The target was proteasome subunit beta from Pezizomycotina: MRGPTILKAEDDKTRQLSQHTLMAYSGEAGDTVQFAEYIQANIALYTMRNDTELRPKAVANFVRGELARSLRSRNPYTVNLLLGGVDTITQEPHLYWIDYLSALAPVPYAAHGYAQYYCLSILDKHHHPDISLEQGMKLLQLCTDELKRRLPIDYKGVLVKVVTKDGVEEVQVDNDRIVKCA

The starting design was a 91-residue minibinder: HSDRFPLDRDLQIWLAIRSGDDLYVVSVQIDFGDPFDSAEEFLRFASEAFAFQARRASEAADSGDEDAYRIYRRLVRQLAAAVREVLAEHQ

Computed backbone of the complex, before any changes:
Amino acid sequence: MRGPTILKAEDDKTRQLSQHTLMAYSGEAGDTVQFAEYIQANIALYTMRNDTELRPKAVANFVRGELARSLRSRNPYTVNLLLGGVDTITQEPHLYWIDYLSALAPVPYAAHGYAQYYCLSILDKHHHPDISLEQGMKLLQLCTDELKRRLPIDYKGVLVKVVTKDGVEEVQVDNDRIVKCA
Amino acid sequence: HSDRFPLDRDLQIWLAIRSGDDLYVVSVQIDFGDPFDSAEEFLRFASEAFAFQARRASEAADSGDEDAYRIYRRLVRQLAAAVREVLAEHQ
């Protein structure tokens, strides 16, 4: 139809926290957006006050700390998060799995949502530490192909973002490969 | 709050890539419509997901991979809560 696969802004479940850090959120609908906006605001304030971006591990620990504090409140946030970024000082990509019980684990790949079983199985089998971007995109295509085979519903859209040393970019998905998940 | 099944229908797939000097974190979000027409379909999915996640938790425990163990154990518990919710509403 219009552009290739860009989701509407209100459907985007990610927030760029700083130049090299992106966060995805899932969980209770009201909780997820409220928590994500709170985190985004605090990280942005830090960046403005200090002219320095928090490194991915520091962001991850801040987020975990806020979830731990939430657990002690009257109505804790029920949100699960993926946090990814590039640490330009150490030259390392970082990806963290964070759940609403304030668990934090560094991971090479992750998935959220009801289809995570299908995708984690493929990622567990095929991922390796020296995977190239091209190989990684093909692995992600295998995931979407499996979802198409297993879930008999129409796909509504796909959104791809890449964090590099230059920041966060949206990436156009070439034609219908990912779109054919339904 | 939702009249949908209790797992997020949106899928996030993230991958960290180090290829030589190139560094990437790739984020893919896929939106679906409602994936299950009935509690029976959801419960069939959940049965397969339990088996996979429990096996991965056991393998992680056996190999001493504490991070993977925590992740898969939490996913099993999260799925169990979702199943209980569906069973309570659909008898």
């Amino acid at each position: 139809m219009r552009g290739p696969t860009i989701l509407k802004a209100e459907d985007d479940k990610t927030r760029q926290l700083s130049q090299h850090t992106l966060m995805a959120y899932s969980g209770e609908a009201g909780d997820t957006v409220q928590f994500a906006e709170y985190i985004q605001a605090n990280i942005a304030l830090y960046t403005m006050r200090n002219d320095t971006e928090l490194r991915p591990k520091a962001v991850a620990n801040f987020v975990r700390g806020e979830l731990a504090r939430s657990l002690r409140s009257r109505n804790p946030y029920t949100v699960n998060l993926l946090l990814g970024g590039v640490d330009t000082i150490t030259q390392e990509p970082h990806l963290y799995w964070i759940d609403y019980l304030s668990a934090l684990a560094p991971v090479p790949y992750a998935a959220h949502g009801y289809a995570q079983y299908y995708c984690l199985s493929i990622l567990d089998k095929h991922h390796h530490p020296d995977i190239s971007l091209e190989q990684g995109m093909k692995l992600l295509q295998l995931c979407t192909d499996e979802l198409k085979r297993r879930l008999p519903i129409d796909y509504k859209g796909v959104l791809v973002k890449v964090v590099t040393k230059d920041g966060v970019e949206e990436v156009q998905v070439d034609n219908d490969r990912i779109v054919k998940c339904a | 709050h939702s009249d949908r099944f209790p797992l997020d229908r949106d899928l996030q797939i993230w991958l960290a890539i180090r290829s030589g000097d190139d560094l990437y974190v790739v984020s893919v979000q896929i939106d679906f419509g409602d994936p299950f027409d009935s509690a029976e379909e959801f419960l069939r999915f959940a049965s397969e997901a339990f088996a996979f996640q429990a096996r991965r938790a056991s393998e992680a425990a056996d190999s001493g991979d504490e991070d993977a163990y925590r992740i898969y154990r939490r996913l099993v518990r999260q799925l169990a809560a979702a199943v209980r919710e569906v069973l309570a509403e659909h008898q």

At the site, two binder strands paired with target strands, the first along P108 to H112 and the second along K156 to V163. Their side chains met hydrophobic target residues such as L22, L82, L95 and L140. The binder's loops gathered around target Y114, and its helices reached the target helix bearing Y117, L120 and D124.

All structures and effects described here were computed from models of the interface, not measured. Each candidate was compared with the reference, the best design so far, initially the starting design.

## Candidate 1

Q12→L + Q29→R had a strongly negative predicted effect. Binder Q12, on the first strand, had rested against target A24 and H112, while Q29, on the second, had hydrogen-bonded to the backbone of target D11 and K13. The edited binder could not be placed reliably, so contacts could not show which edit was responsible.

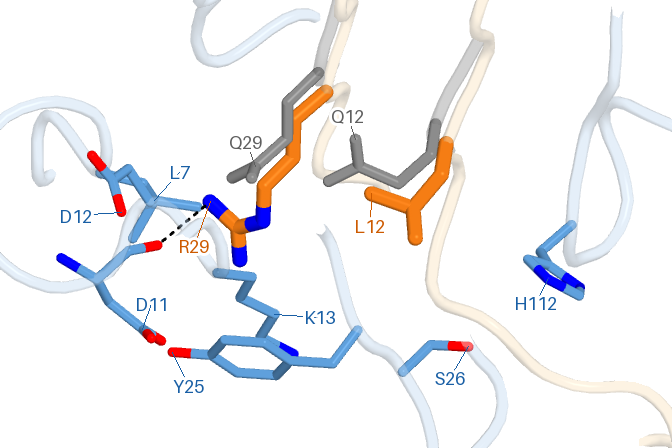
Q12→L + Q29→R near target D11, K13 and H112, with old side chains gray, new ones orange and target residues blue. The close-ups each come from a single predicted structure, whose polar contacts are dashed; the discussion ignores those that don't recur across predictions.

## Candidate 2

F52→V left predicted affinity about unchanged. On the binder's first helix, the phenylalanine had covered target Y117, L120 and S121, whereas the small valine only grazed Y117. Binder Q53 and L79 gained contact with that tyrosine, possibly compensating. The starting design remained the reference.

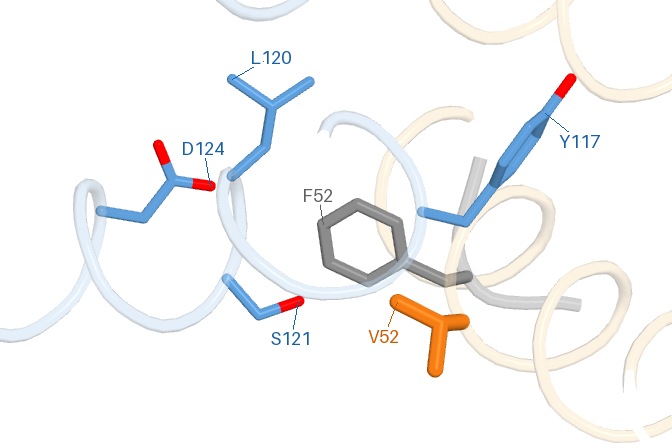
F52→V beside target Y117, L120 and S121.

## Candidate 3

L23→H + A49→K came out about level in the prediction and was not kept. On the binder's second strand, histidine exchanged leucine's contacts with target V86, Q91 and E92 for a hydrogen bond to the Q91 backbone and contact with P93. On the first helix, lysine lost alanine's contact with target Y117. Gains and losses may have cancelled.

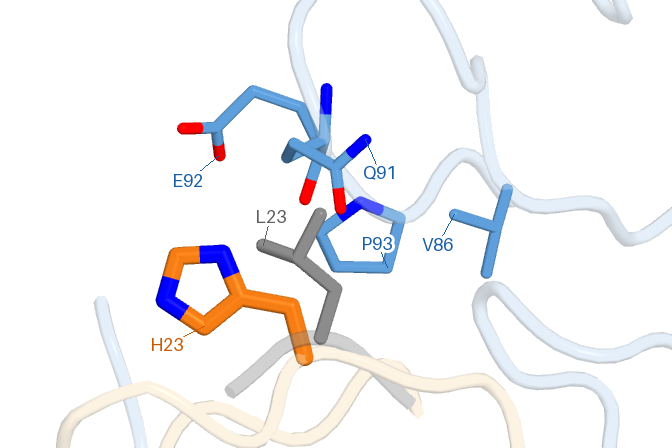
L23→H among target V86, Q91, E92 and P93.

## Candidate 4

With L15→D + E48→R, predicted affinity decreased. Binder L15, on the first strand, had lain against target G136; aspartate instead hydrogen-bonded to H127. Helical binder residue E48 had touched target Y117 and formed a salt bridge with R150, but arginine merely brushed Y118. Either placing a charge in hydrophobic surroundings or breaking the bridge could have been costly.

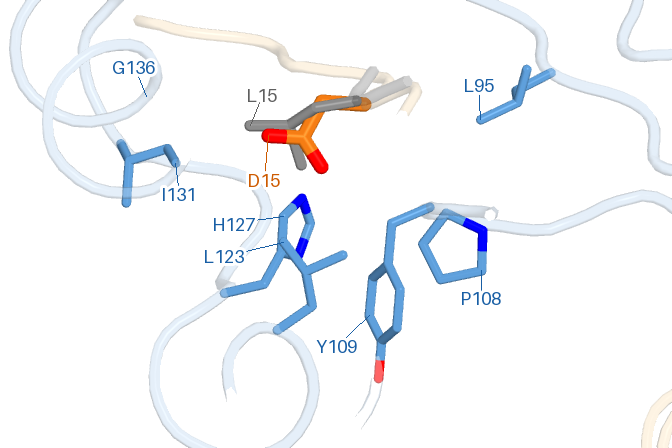
L15→D near target Y109, H127 and G136.

## Candidate 5

F52→W made no appreciable difference to the prediction, and the reference stood. The larger ring met the same target residues as phenylalanine: Y117, L120 and S121. Since valine had also been neutral, side-chain size seemed to matter little at this binder position.

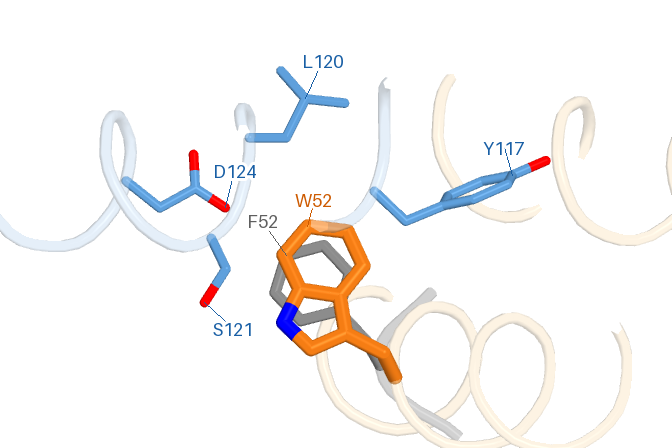
F52→W beside target Y117, L120 and S121.

## Candidate 6

Q12→F + S19→D came out ahead in the prediction and became the reference. Binder F12 kept the backbone pairing with target H112 and set its ring against K13, A24 and Y25. At the strand's far end, binder S19 had only skimmed the target, whereas D19 touched S132 and hydrogen-bonded to the L133 backbone. Added hydrophobic burial and a new polar anchor were both plausible causes, but the binder also shifted, so neither edit could be credited alone.

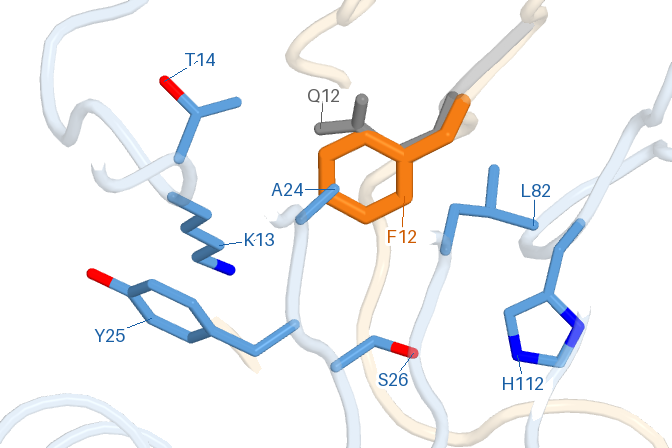
Q12→F near target K13, A24, Y25 and H112.

## Candidate 7

D19→S + D31→K was expected to be a weaker binder. Restoring serine removed the hydrogen bond to target L133. On the binder's second strand, K31 kept the backbone pairing and formed a salt bridge with target D11, but lost aspartate's hydrogen bond to the target E10 backbone. The new charge pair apparently did not make up for the losses.

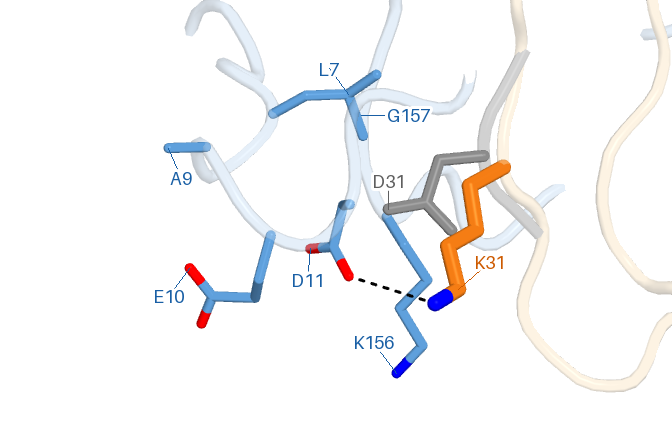
D31→K near target E10, D11, K156 and G157.

## Candidate 8

The predicted effect of V25→F + D31→H was negative. Binder V25, on the second strand, had fitted against target G84, G85 and V163; phenylalanine also reached L95, perhaps crowding the space. Binder H31 lost the hydrogen bond to target E10, and binder D8 and D10 lost their salt bridges to target K13. The edits' separate costs remained unknown.

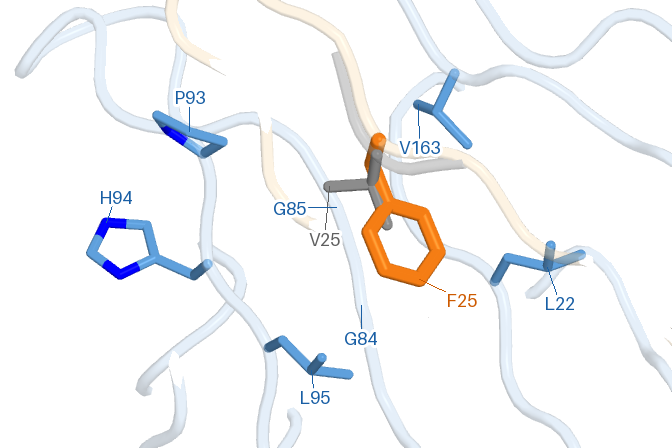
V25→F among target G84, G85, L95 and V163.

## Candidate 9

L15→F + S27→I came out far behind in the prediction. Binder F15 reached target Y109 and H127 but gave up leucine's contact with L140, as did binder I13. Binder S27 had touched target K161, whereas isoleucine met L22 and L82, the residues beside binder W14. Extra bulk on both strands may have disturbed a close fit, despite the new hydrophobic contacts.

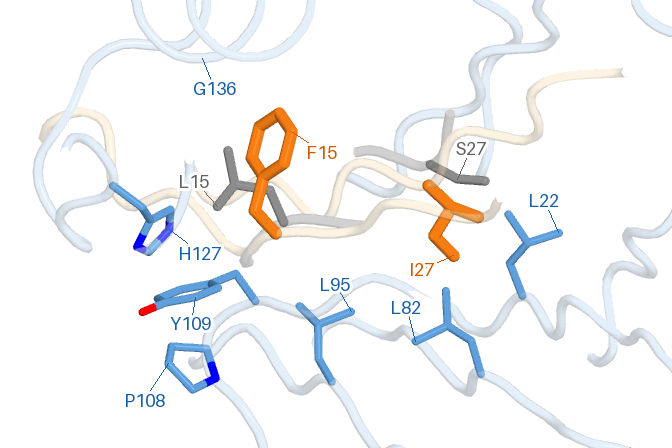
L15→F + S27→I near target L22, L82, Y109 and H127.

## Candidate 10

Predicted affinity increased with L23→P + R56→N, making this the new reference. Proline retained leucine's contacts with target V86, Q91 and E92 and added P93; its rigid ring may have suited the start of the binder's second strand. On the first helix, binder R56 had by now been only grazing target R149, and asparagine similarly grazed S121. Removing a positive charge near an arginine might also have helped, but neither edit was isolated.

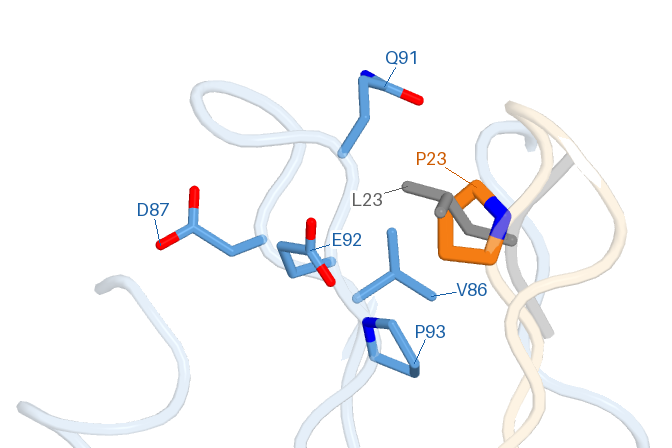
L23→P among target V86, Q91, E92 and P93.

## Candidate 11

A16→Q + S27→A was expected to bind more weakly. On the binder's first strand, A16 had sat against target P93 and P108. Glutamine extended to H94 and L95 and hydrogen-bonded to the V107 backbone, while binder A27 preserved the pairing with target K161. Further away, binder L7 lost target Y114 and Y117, suggesting that the local gain came with a poorer fit elsewhere.

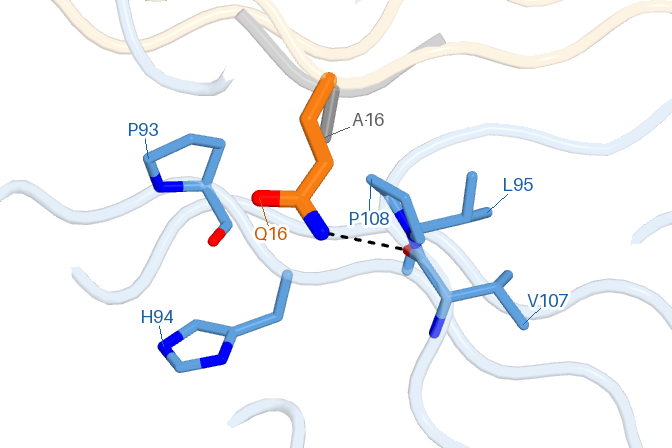
A16→Q near target P93, H94, L95 and V107.

## Candidate 12

For L11→A + A16→Q, the predicted effect was roughly neutral, and neither edit was carried forward. Binder L11, at the start of the first strand, had lain along target G113, Y114 and A115, which alanine scarcely reached. Binder Q16 again hydrogen-bonded to target V107, this time without engaging H94 or L95.

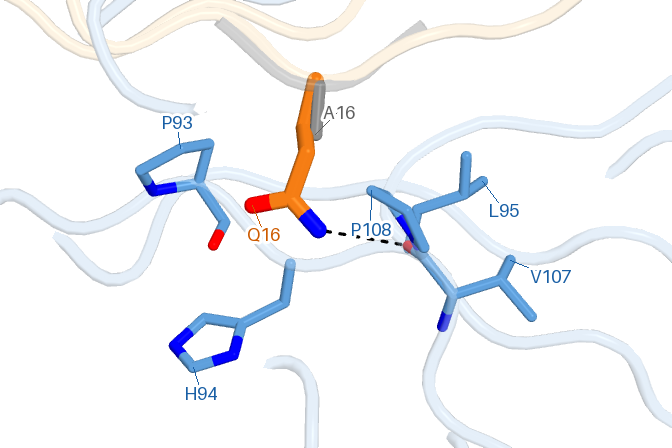
A16→Q near target P93, V107 and P108.

## Candidate 13

A16→Q alone lowered predicted affinity. As in candidate 11, the glutamine bonded to target V107 and pressed against H94 and L95, and binder L7 lost target Y114 and Y117. This edit could therefore account for that earlier decline. The smaller side chain at binder position 11 in candidate 12 may have let the strand accommodate glutamine, although the contacts did not establish this.

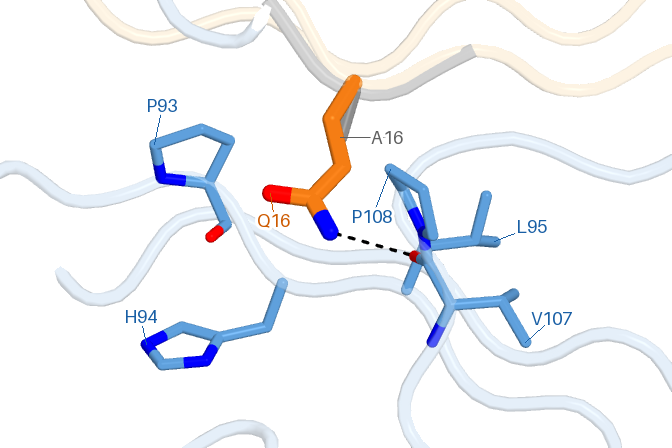
A16→Q among target P93, H94, L95, V107 and P108.

## Candidate 14

I71→R had a positive predicted effect and became the reference. On the binder's second helix, isoleucine had hardly reached target L120. Arginine lay against that leucine and formed a salt bridge with target D124, while an unfavorable approach between binder D65 and D124 disappeared. A long nonpolar stem with a positive tip probably suited this pairing of hydrophobic and acidic neighbors.

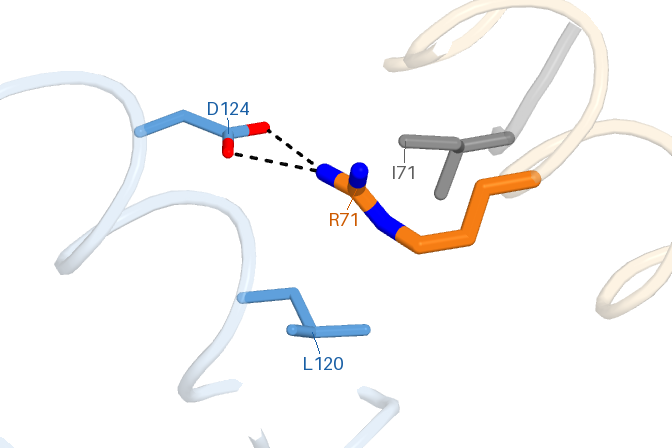
I71→R beside target L120 and D124.

## Candidate 15

I17→L came out behind in the prediction. Binder I17, on the first strand, had nestled against target I131 and L133. Leucine made only glancing contacts, including with P129 and I131, and binder L15 lost target G136. Since the two side chains are the same size, shape was the likely cause: isoleucine branches nearer the backbone and also favors strands.

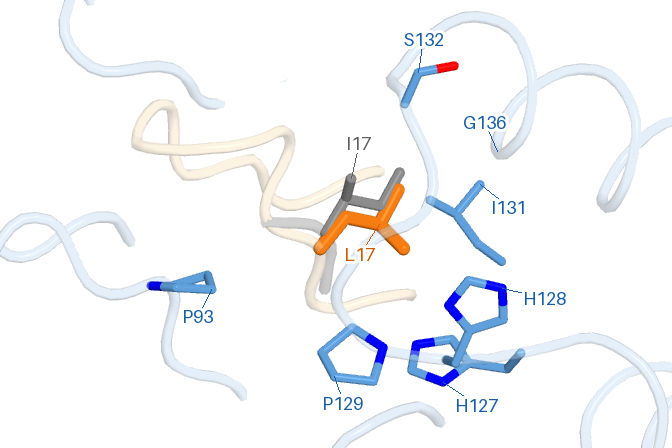
I17→L near target H127, P129, I131 and G136.

## The final design and the target's preferences

Candidate 14 was the best overall, carrying Q12→F + S19→D + L23→P + R56→N + I71→R. It came out far ahead of the starting design in the prediction, with a confidently modelled interface.

Its sequence was: HSDRFPLDRDLFIWLAIRDGDDPYVVSVQIDFGDPFDSAEEFLRFASEAFAFQARNASEAADSGDEDAYRRYRRLVRQLAAAVREVLAEHQ

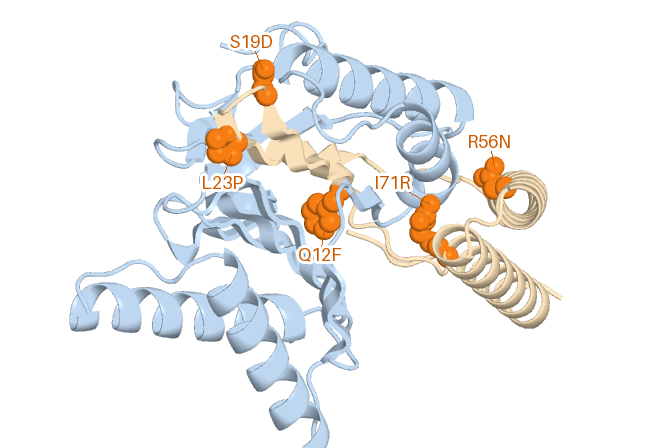
The final complex, with the target pale blue, the binder pale orange and side chains that differ from the start shown as orange spheres.

The predictions favored two binder strands paired with the target's backbone and lined with closely fitting hydrophobic side chains. Binder W14, against target L22, L82 and L95, and the loop aromatics F32 and F36, around target Y114, were persistent contacts, though never edited. Single edits supported a small alanine at binder position 16, isoleucine at 17, and arginine at 71 to meet target L120 and D124. Paired edits more tentatively supported an aromatic at 12, a hydrogen-bond acceptor at 19, and proline at 23 with asparagine at 56. Position 52 tolerated both small and large hydrophobic residues.

The predictions generally disfavored extra bulk at binder positions 15, 16, 25 and 27, a negative charge at 15, charge reversal at 48, and replacing Q29 or D31, although most of that evidence came from pairs. A new hydrogen bond or salt bridge was not enough by itself: the favored designs added contacts while preserving the fit of the strands.